The target is the ECs1072 family phage-associated protein from Pseudomonas.

Target sequence: MDVRRFRGSFWLPHEKASEAGQMNDIRERYWNFFNTINSQVEAVRGGPGMDLADINKIKNRSYQIYRMEIYLRDYRAKHAHPWESLTGVRAAHHRILAKFHWPIPAIEMLTVEQIFFALHDDIANHPIGPAAEQALANYGFPDMPTGDSLQGFLEKEWLPEIAARLLPKAHL

Starting nanobody (both chains numbered sequentially): QVQLQESGGGLVQAGGSLRLSCAASGNTFSRFDMGWYRQAPGKEREFVAAILNTGRTYYADSVKGRFTISRDNAKNTVYLQMNSLKPEDTAVYYCASNADQYWGQGTQVTVSS

A model of the two together, with the target as the first chain:
């Protein structure tokens, strides 16, 4: 009996409110995921005397990592198999192998910076979904005109365990 | 768009205190990083202080220990408490947001000896 979907006072059109509540929860999980990435990048790259332009570079790096992890989650959904789950960096290595056909030992020696560079267009062009986009809408991604990026990419900036704990599961 | 409105400038004697305010518009103010810059006559605009959405703060070396940036998310307002003012702090102070890179119209702070 669908009219019995009530909240508090017996009756509400809960189906619409329940869907809106689920979307808000998912958006907040994406925001929490982004904000945790940003806190890690800030911990590694932040320092005394940073101005708003420096802070924007940190936000842009955090957005880059945010997109990479969503890309890799969706890549695993399509390419993982019972014998190989493509956890962590293995998804990125497998994509690089499939794209460039480099020897596996060479791929395994890539730095984080080189991995992000090799997949630059893959993460830029990947649709991340409305919840992931809307979670960051007030930051102006990707329409923010700053364009500035941090020089270099330190290994500790990207911690795949953040995504393992906080990134929402793929729901297509 | 974020709209910024500064207030609280004025004339103050050296050693005195002043509090600047910046009212920001927008429905998710708590997610913005906010900051203050200043420009003295004949000088380039320089960074003063920033407060991130997380509450973490950053200061220029010239103001550390004397200035405090804070925010009140319920009022969509960022503050700059300026203590132990020096004549060298004389400038037009601008509020900024990293979301839109907008500058307010500025508020004059003049510190007399």

All structures and binding effects here are computed, not measured.

## Round 1

Does swapping N to Q at position 27 and Y to G at position 58 enhance predicted affinity over the starting binder? No, it is greatly diminished, and no reliable complex emerges. The binder's N27 only grazes the target, but its Y58 hydrogen-bonds to target E42 and rests against G47 and M50. Glycine has no side chain to replace those contacts, though either swap could be responsible.

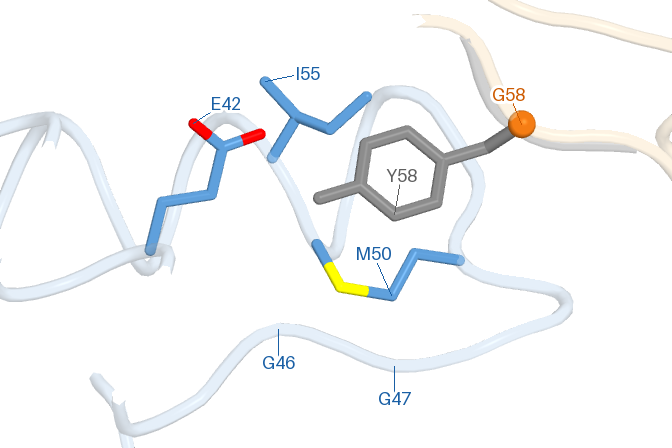
Y to G at position 58, overlaid on the earlier pose near target E42, G47 and M50, with the old side chain gray, the new orange and the target blue. In every panel, a dashed line is a polar contact in that particular model; the description keeps to bonds found in a majority of the models.

## Round 2

Do R to V at position 31 and D to S at position 33 give better predicted affinity than the current lead? No, far poorer, with no dependable pose. The binder's R31 and D33 form salt bridges with target E28 and K59, respectively. Removing both charges at once may leave this loop poorly anchored.

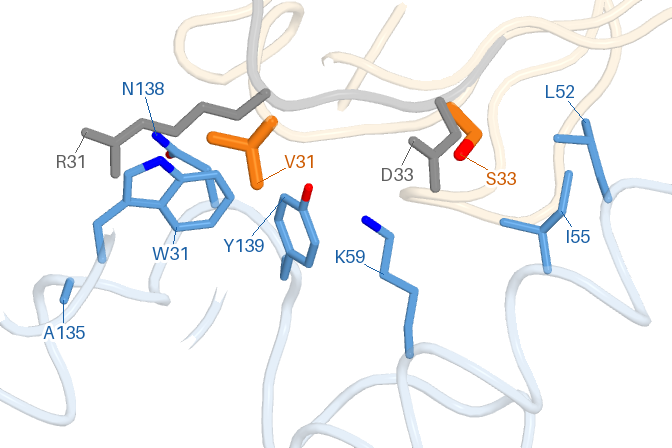
R to V at position 31 and D to S at position 33, overlaid near target W31, I55 and K59.

## Round 3

Do R to G at position 31, F to Y at position 32 and G to R at position 35 leave predicted binding intact? No, they impair it severely, and the pose is uncertain. Glycine gives up the binder's packing on target W31 and Y139, while arginine at position 35 may crowd target L52. The effect of tyrosine beside target N138 cannot be separated out.

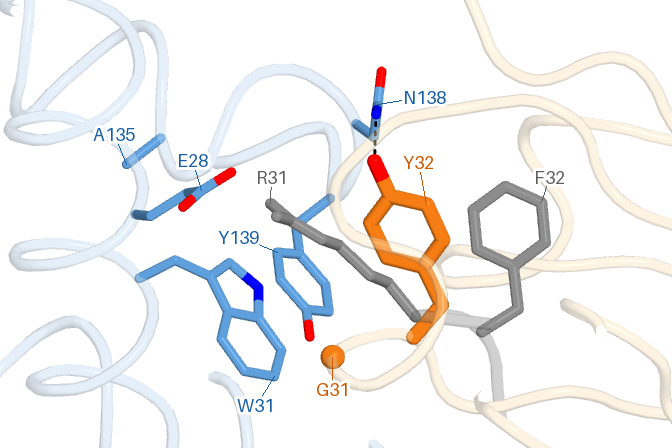
R to G at position 31 and F to Y at position 32, near target W31, N138 and Y139.

## Round 4

Does the variant with L to I at position 52 and R to Y at position 56 show enhanced predicted affinity? No, it drops sharply, with no convincing placement. Both original residues lie against target E42, and the leucine also meets target I55. Altered shape or the lost positive charge near E42 could be the cause.

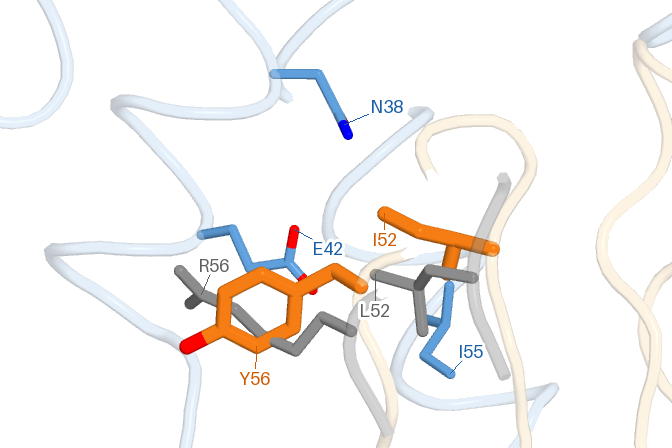
L to I at position 52 and R to Y at position 56, near target E42 and I55.

## Round 5

Does R to K at both positions 31 and 56 give better predicted affinity? No, poorer, and the pose is unreliable. Lysine keeps the charge near target E28 and E42 but lacks arginine's flat, hydrogen-bonding tip. Charge alone seems insufficient at one or both sites.

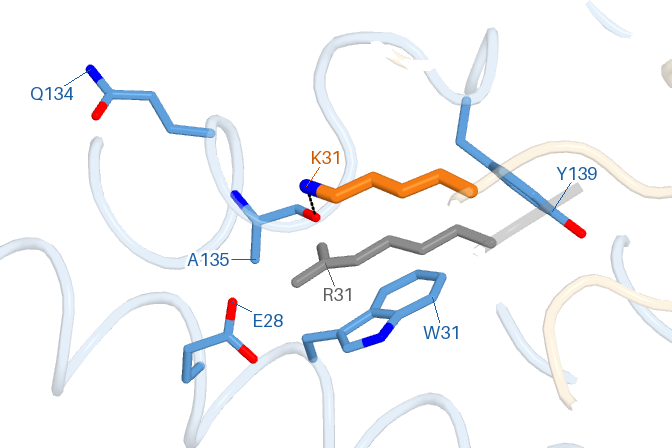
R to K at position 31, near target E28, W31 and Y139.

## Round 6

Does Y to N at position 58 leave predicted binding intact? Yes, and it improves it greatly, making this the current lead. Asparagine gives up the hydrogen bond to target E42 but bonds to the backbone of target M50 and sits against P48. The binder's Y59 gains a backbone bond to that proline, and its Y37 bonds to target D51. A closer fit to this target loop plausibly explains the gain.

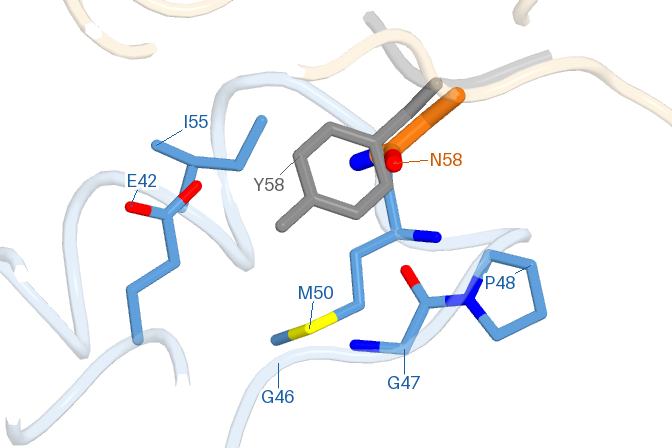
Y to N at position 58, near target E42, P48 and M50.

## Round 7

Do D to G at position 33, Y to W at position 59 and A to F at position 96 enhance predicted affinity over the current lead? No, it is much diminished, with no trustworthy pose. Glycine removes the salt bridge to target K59, and phenylalanine may be too large where alanine brushes target L52. The tryptophan's share is unclear.

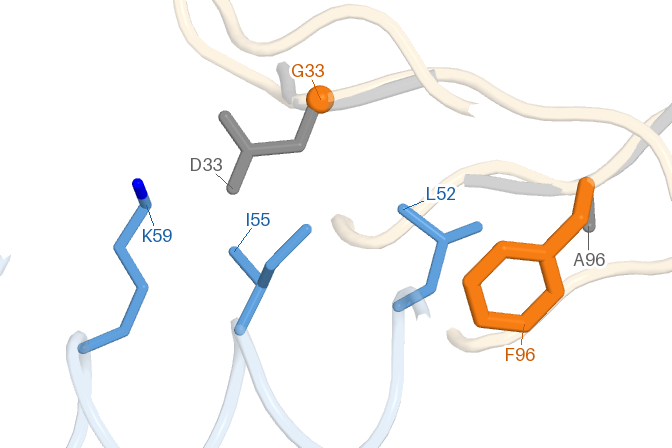
D to G at position 33 and A to F at position 96, overlaid near target L52, I55 and K59.

## Round 8

Do F to Y at position 32, L to N at position 52 and N to Y at position 58 give better predicted affinity? Yes, better, and all three carry forward. The binder's N52 hydrogen-bonds to target E42, where leucine only packed, and a polar partner probably suits that carboxylate. The restored Y58 also bonds to E42 while covering target P48, M50 and I55. The binder's Y32 makes lighter contact with target N138 and Y139 than phenylalanine did. No single swap can claim the gain.

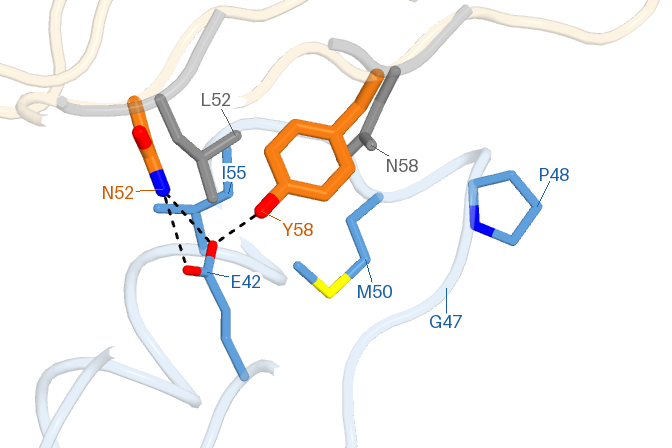
N to Y at position 58 and L to N at position 52, near target E42, P48, M50 and I55.

## Round 9

Do A to W at position 50 and Y to F at position 59 leave predicted binding intact? No, they impair it badly, and no clear pose results. The binder's A50 skims target M50, L52 and I55, where tryptophan may not fit. Position 59 binds through its backbone, so its lost hydroxyl is the less obvious suspect.

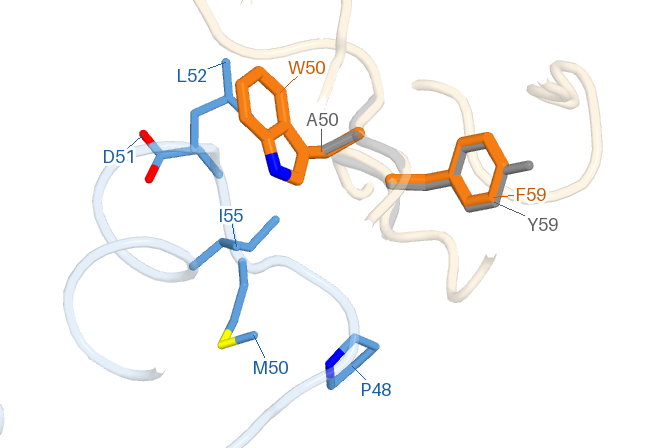
A to W at position 50 and Y to F at position 59, overlaid near target P48, M50, L52 and I55.

## Round 10

Does the variant with G to P at position 35 and Y to N at position 59 show enhanced predicted affinity? No, it falls steeply, without a credible complex. The binder's G35 lies close to target L52, and proline could distort its strand. Asparagine could in principle keep the backbone bond to target P48.

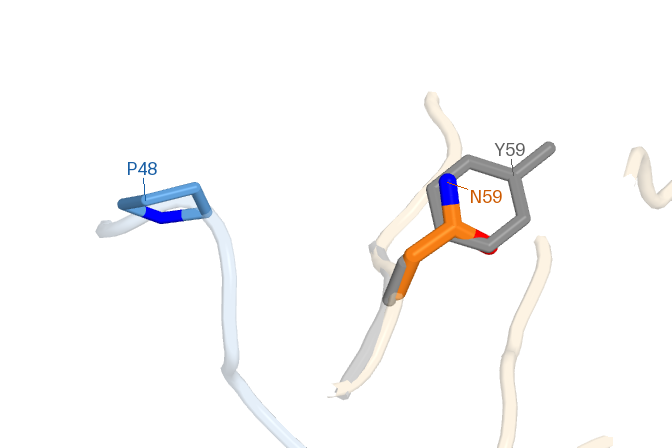
Y to N at position 59, overlaid near target P48.

## Round 11

Does N to T at position 53 give better predicted affinity than the current lead? No, far poorer. The binder's N53 hydrogen-bonds to target N35 and K59, whereas the shorter threonine merely leans on target Y139. The binder's R31 also loses its hold on target E28 and W31. This lone swap suggests that the amide's reach and bonding help seat the neighboring loop too.

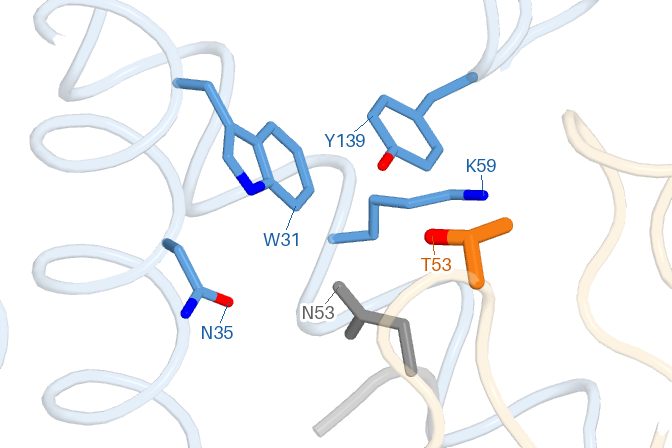
N to T at position 53, near target N35, K59 and Y139.

## Round 12

Do Y to N at position 32, D to Q at position 33 and Y to H at position 59 leave predicted binding intact? No, they impair it heavily, leaving the pose unresolved. The binder's D33 pairs with target K59 and hydrogen-bonds to Y139, and neutral glutamine cannot keep the salt bridge. The other swaps, at a light contact and a backbone contact, may also contribute.

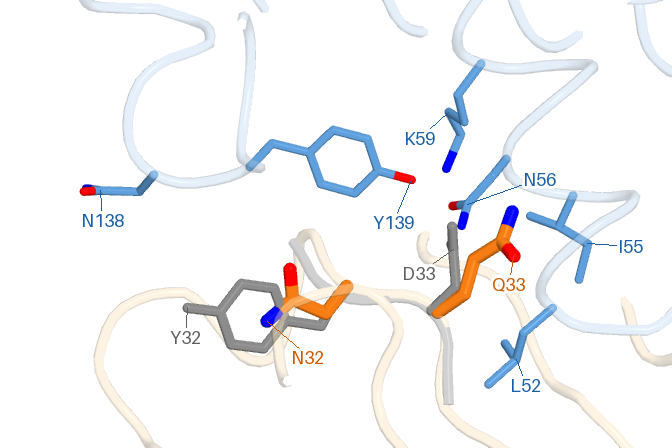
D to Q at position 33 and Y to N at position 32, overlaid near target K59, N138 and Y139.

## Round 13

Do G to I at position 35, R to H at position 56 and N to T at position 98 enhance predicted affinity? No, it is greatly diminished, with no reliable pose. Isoleucine adds bulk beside target L52, and threonine may miss the hydrogen bonds from the binder's N98 to target N56 and Y139. The replaced arginine only grazes target E42.

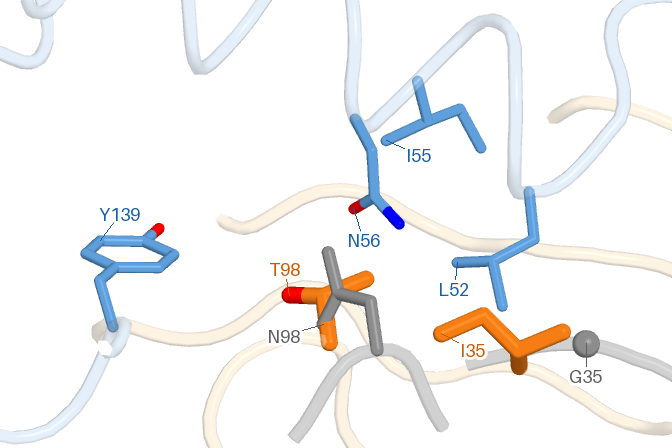
N to T at position 98 and G to I at position 35, near target L52, N56 and Y139.

## Round 14

Does Y to G at position 59 give better predicted affinity? No, about equal, so the current lead stays. Glycine keeps the backbone hydrogen bond to target P48, which needs no side chain, while gains and losses elsewhere appear to cancel.

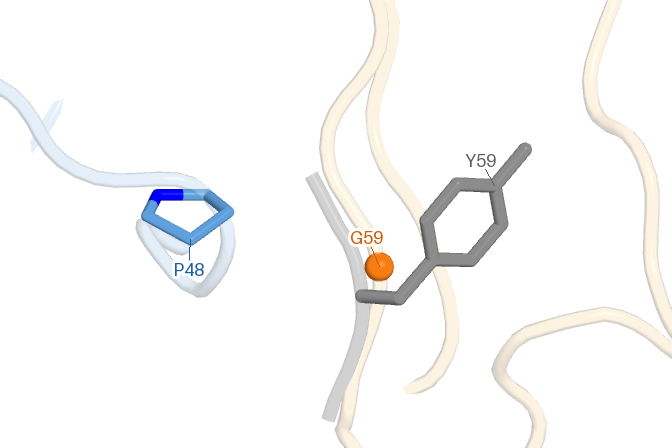
Y to G at position 59, beside target P48.

## Round 15

Do R to H at position 31 and D to L at position 100 leave predicted binding intact? Yes, and they improve it, so both join the current lead. Histidine gives up the salt bridge to target E28 and the bond to the A135 backbone, but packs against W31 and N138. Leucine meets target L52, where aspartate had no lasting contact. That hydrophobic pairing may help, though neither swap is tested alone.

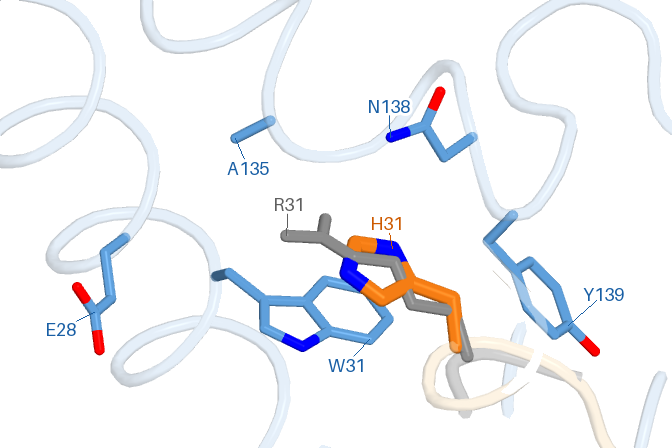
R to H at position 31, near target E28, W31 and N138.

## Round 16

Does the variant with N to R at position 53 and Y to H at position 59 show enhanced predicted affinity? No, it is much diminished. Arginine bonds to target N35, N38 and Y139 but loses the bond to K59, whose positive charge may repel it. The binder's N98 also lets go of target Y139, while histidine keeps the backbone bond to target P48. Extra contacts need not mean a better fit.

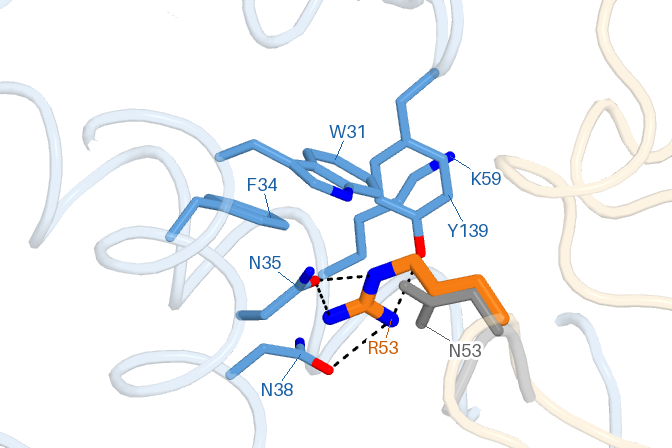
N to R at position 53, near target N35, N38, K59 and Y139.

## Round 17

Do H to M at position 31, N to L at position 53 and Y to V at position 58 give better predicted affinity? No, far poorer, with no dependable pose. Methionine replaces the ring lying against target W31. Leucine and valine cannot reproduce the hydrogen bonds to target N35, K59 and E42, a plausible cost.

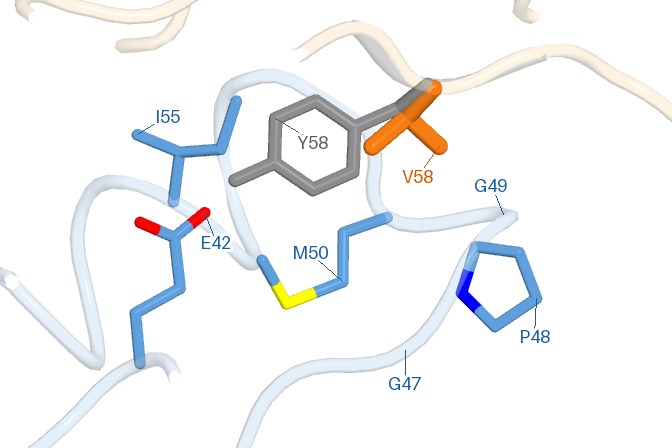
Y to V at position 58, overlaid near target E42, P48 and M50.

## What the predictions favor

The best design comes from round 15 and carries H31, Y32, N52 and L100. It has a confidently modelled interface and is predicted to bind far better than the start.

Final sequence: QVQLQESGGGLVQAGGSLRLSCAASGNTFSHYDMGWYRQAPGKEREFVAAINNTGRTYYADSVKGRFTISRDNAKNTVYLQMNSLKPEDTAVYYCASNALQYWGQGTQVTVSS

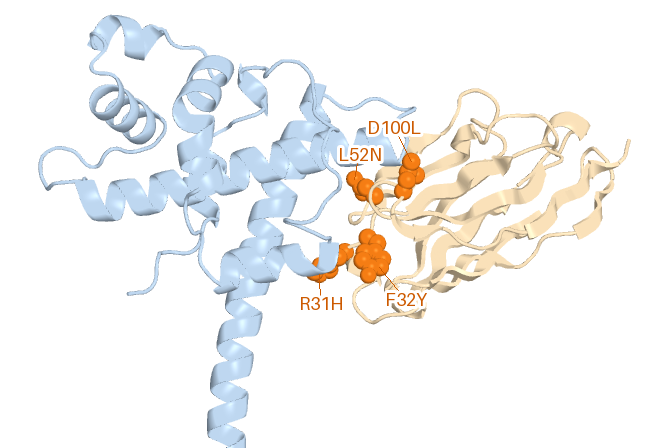
The final complex, with the target pale blue, the binder pale orange and side chains that differ from the start as orange spheres.

The predictions favor precisely placed polar groups: the binder's D33 against target K59, its N53 bonding to target N35 and K59, and its N52 and Y58 sharing target E42. Asparagine also works at position 58, through the target's loop backbone. At position 59, the binder's backbone seems to matter more than its side chain.

Around these bonds, the models favor rings and hydrophobic side chains. The binder's H31 meets target W31, its F47 covers target M50, and its Y37 and L100 meet target L52. Its N98 holds target Y139.

Avoid replacing the binder's N53, where even a lone swap is predicted to be costly. Removing the charge at position 33 or enlarging positions 35, 50 and 96 also looks unfavorable, though that evidence comes only from combined swaps.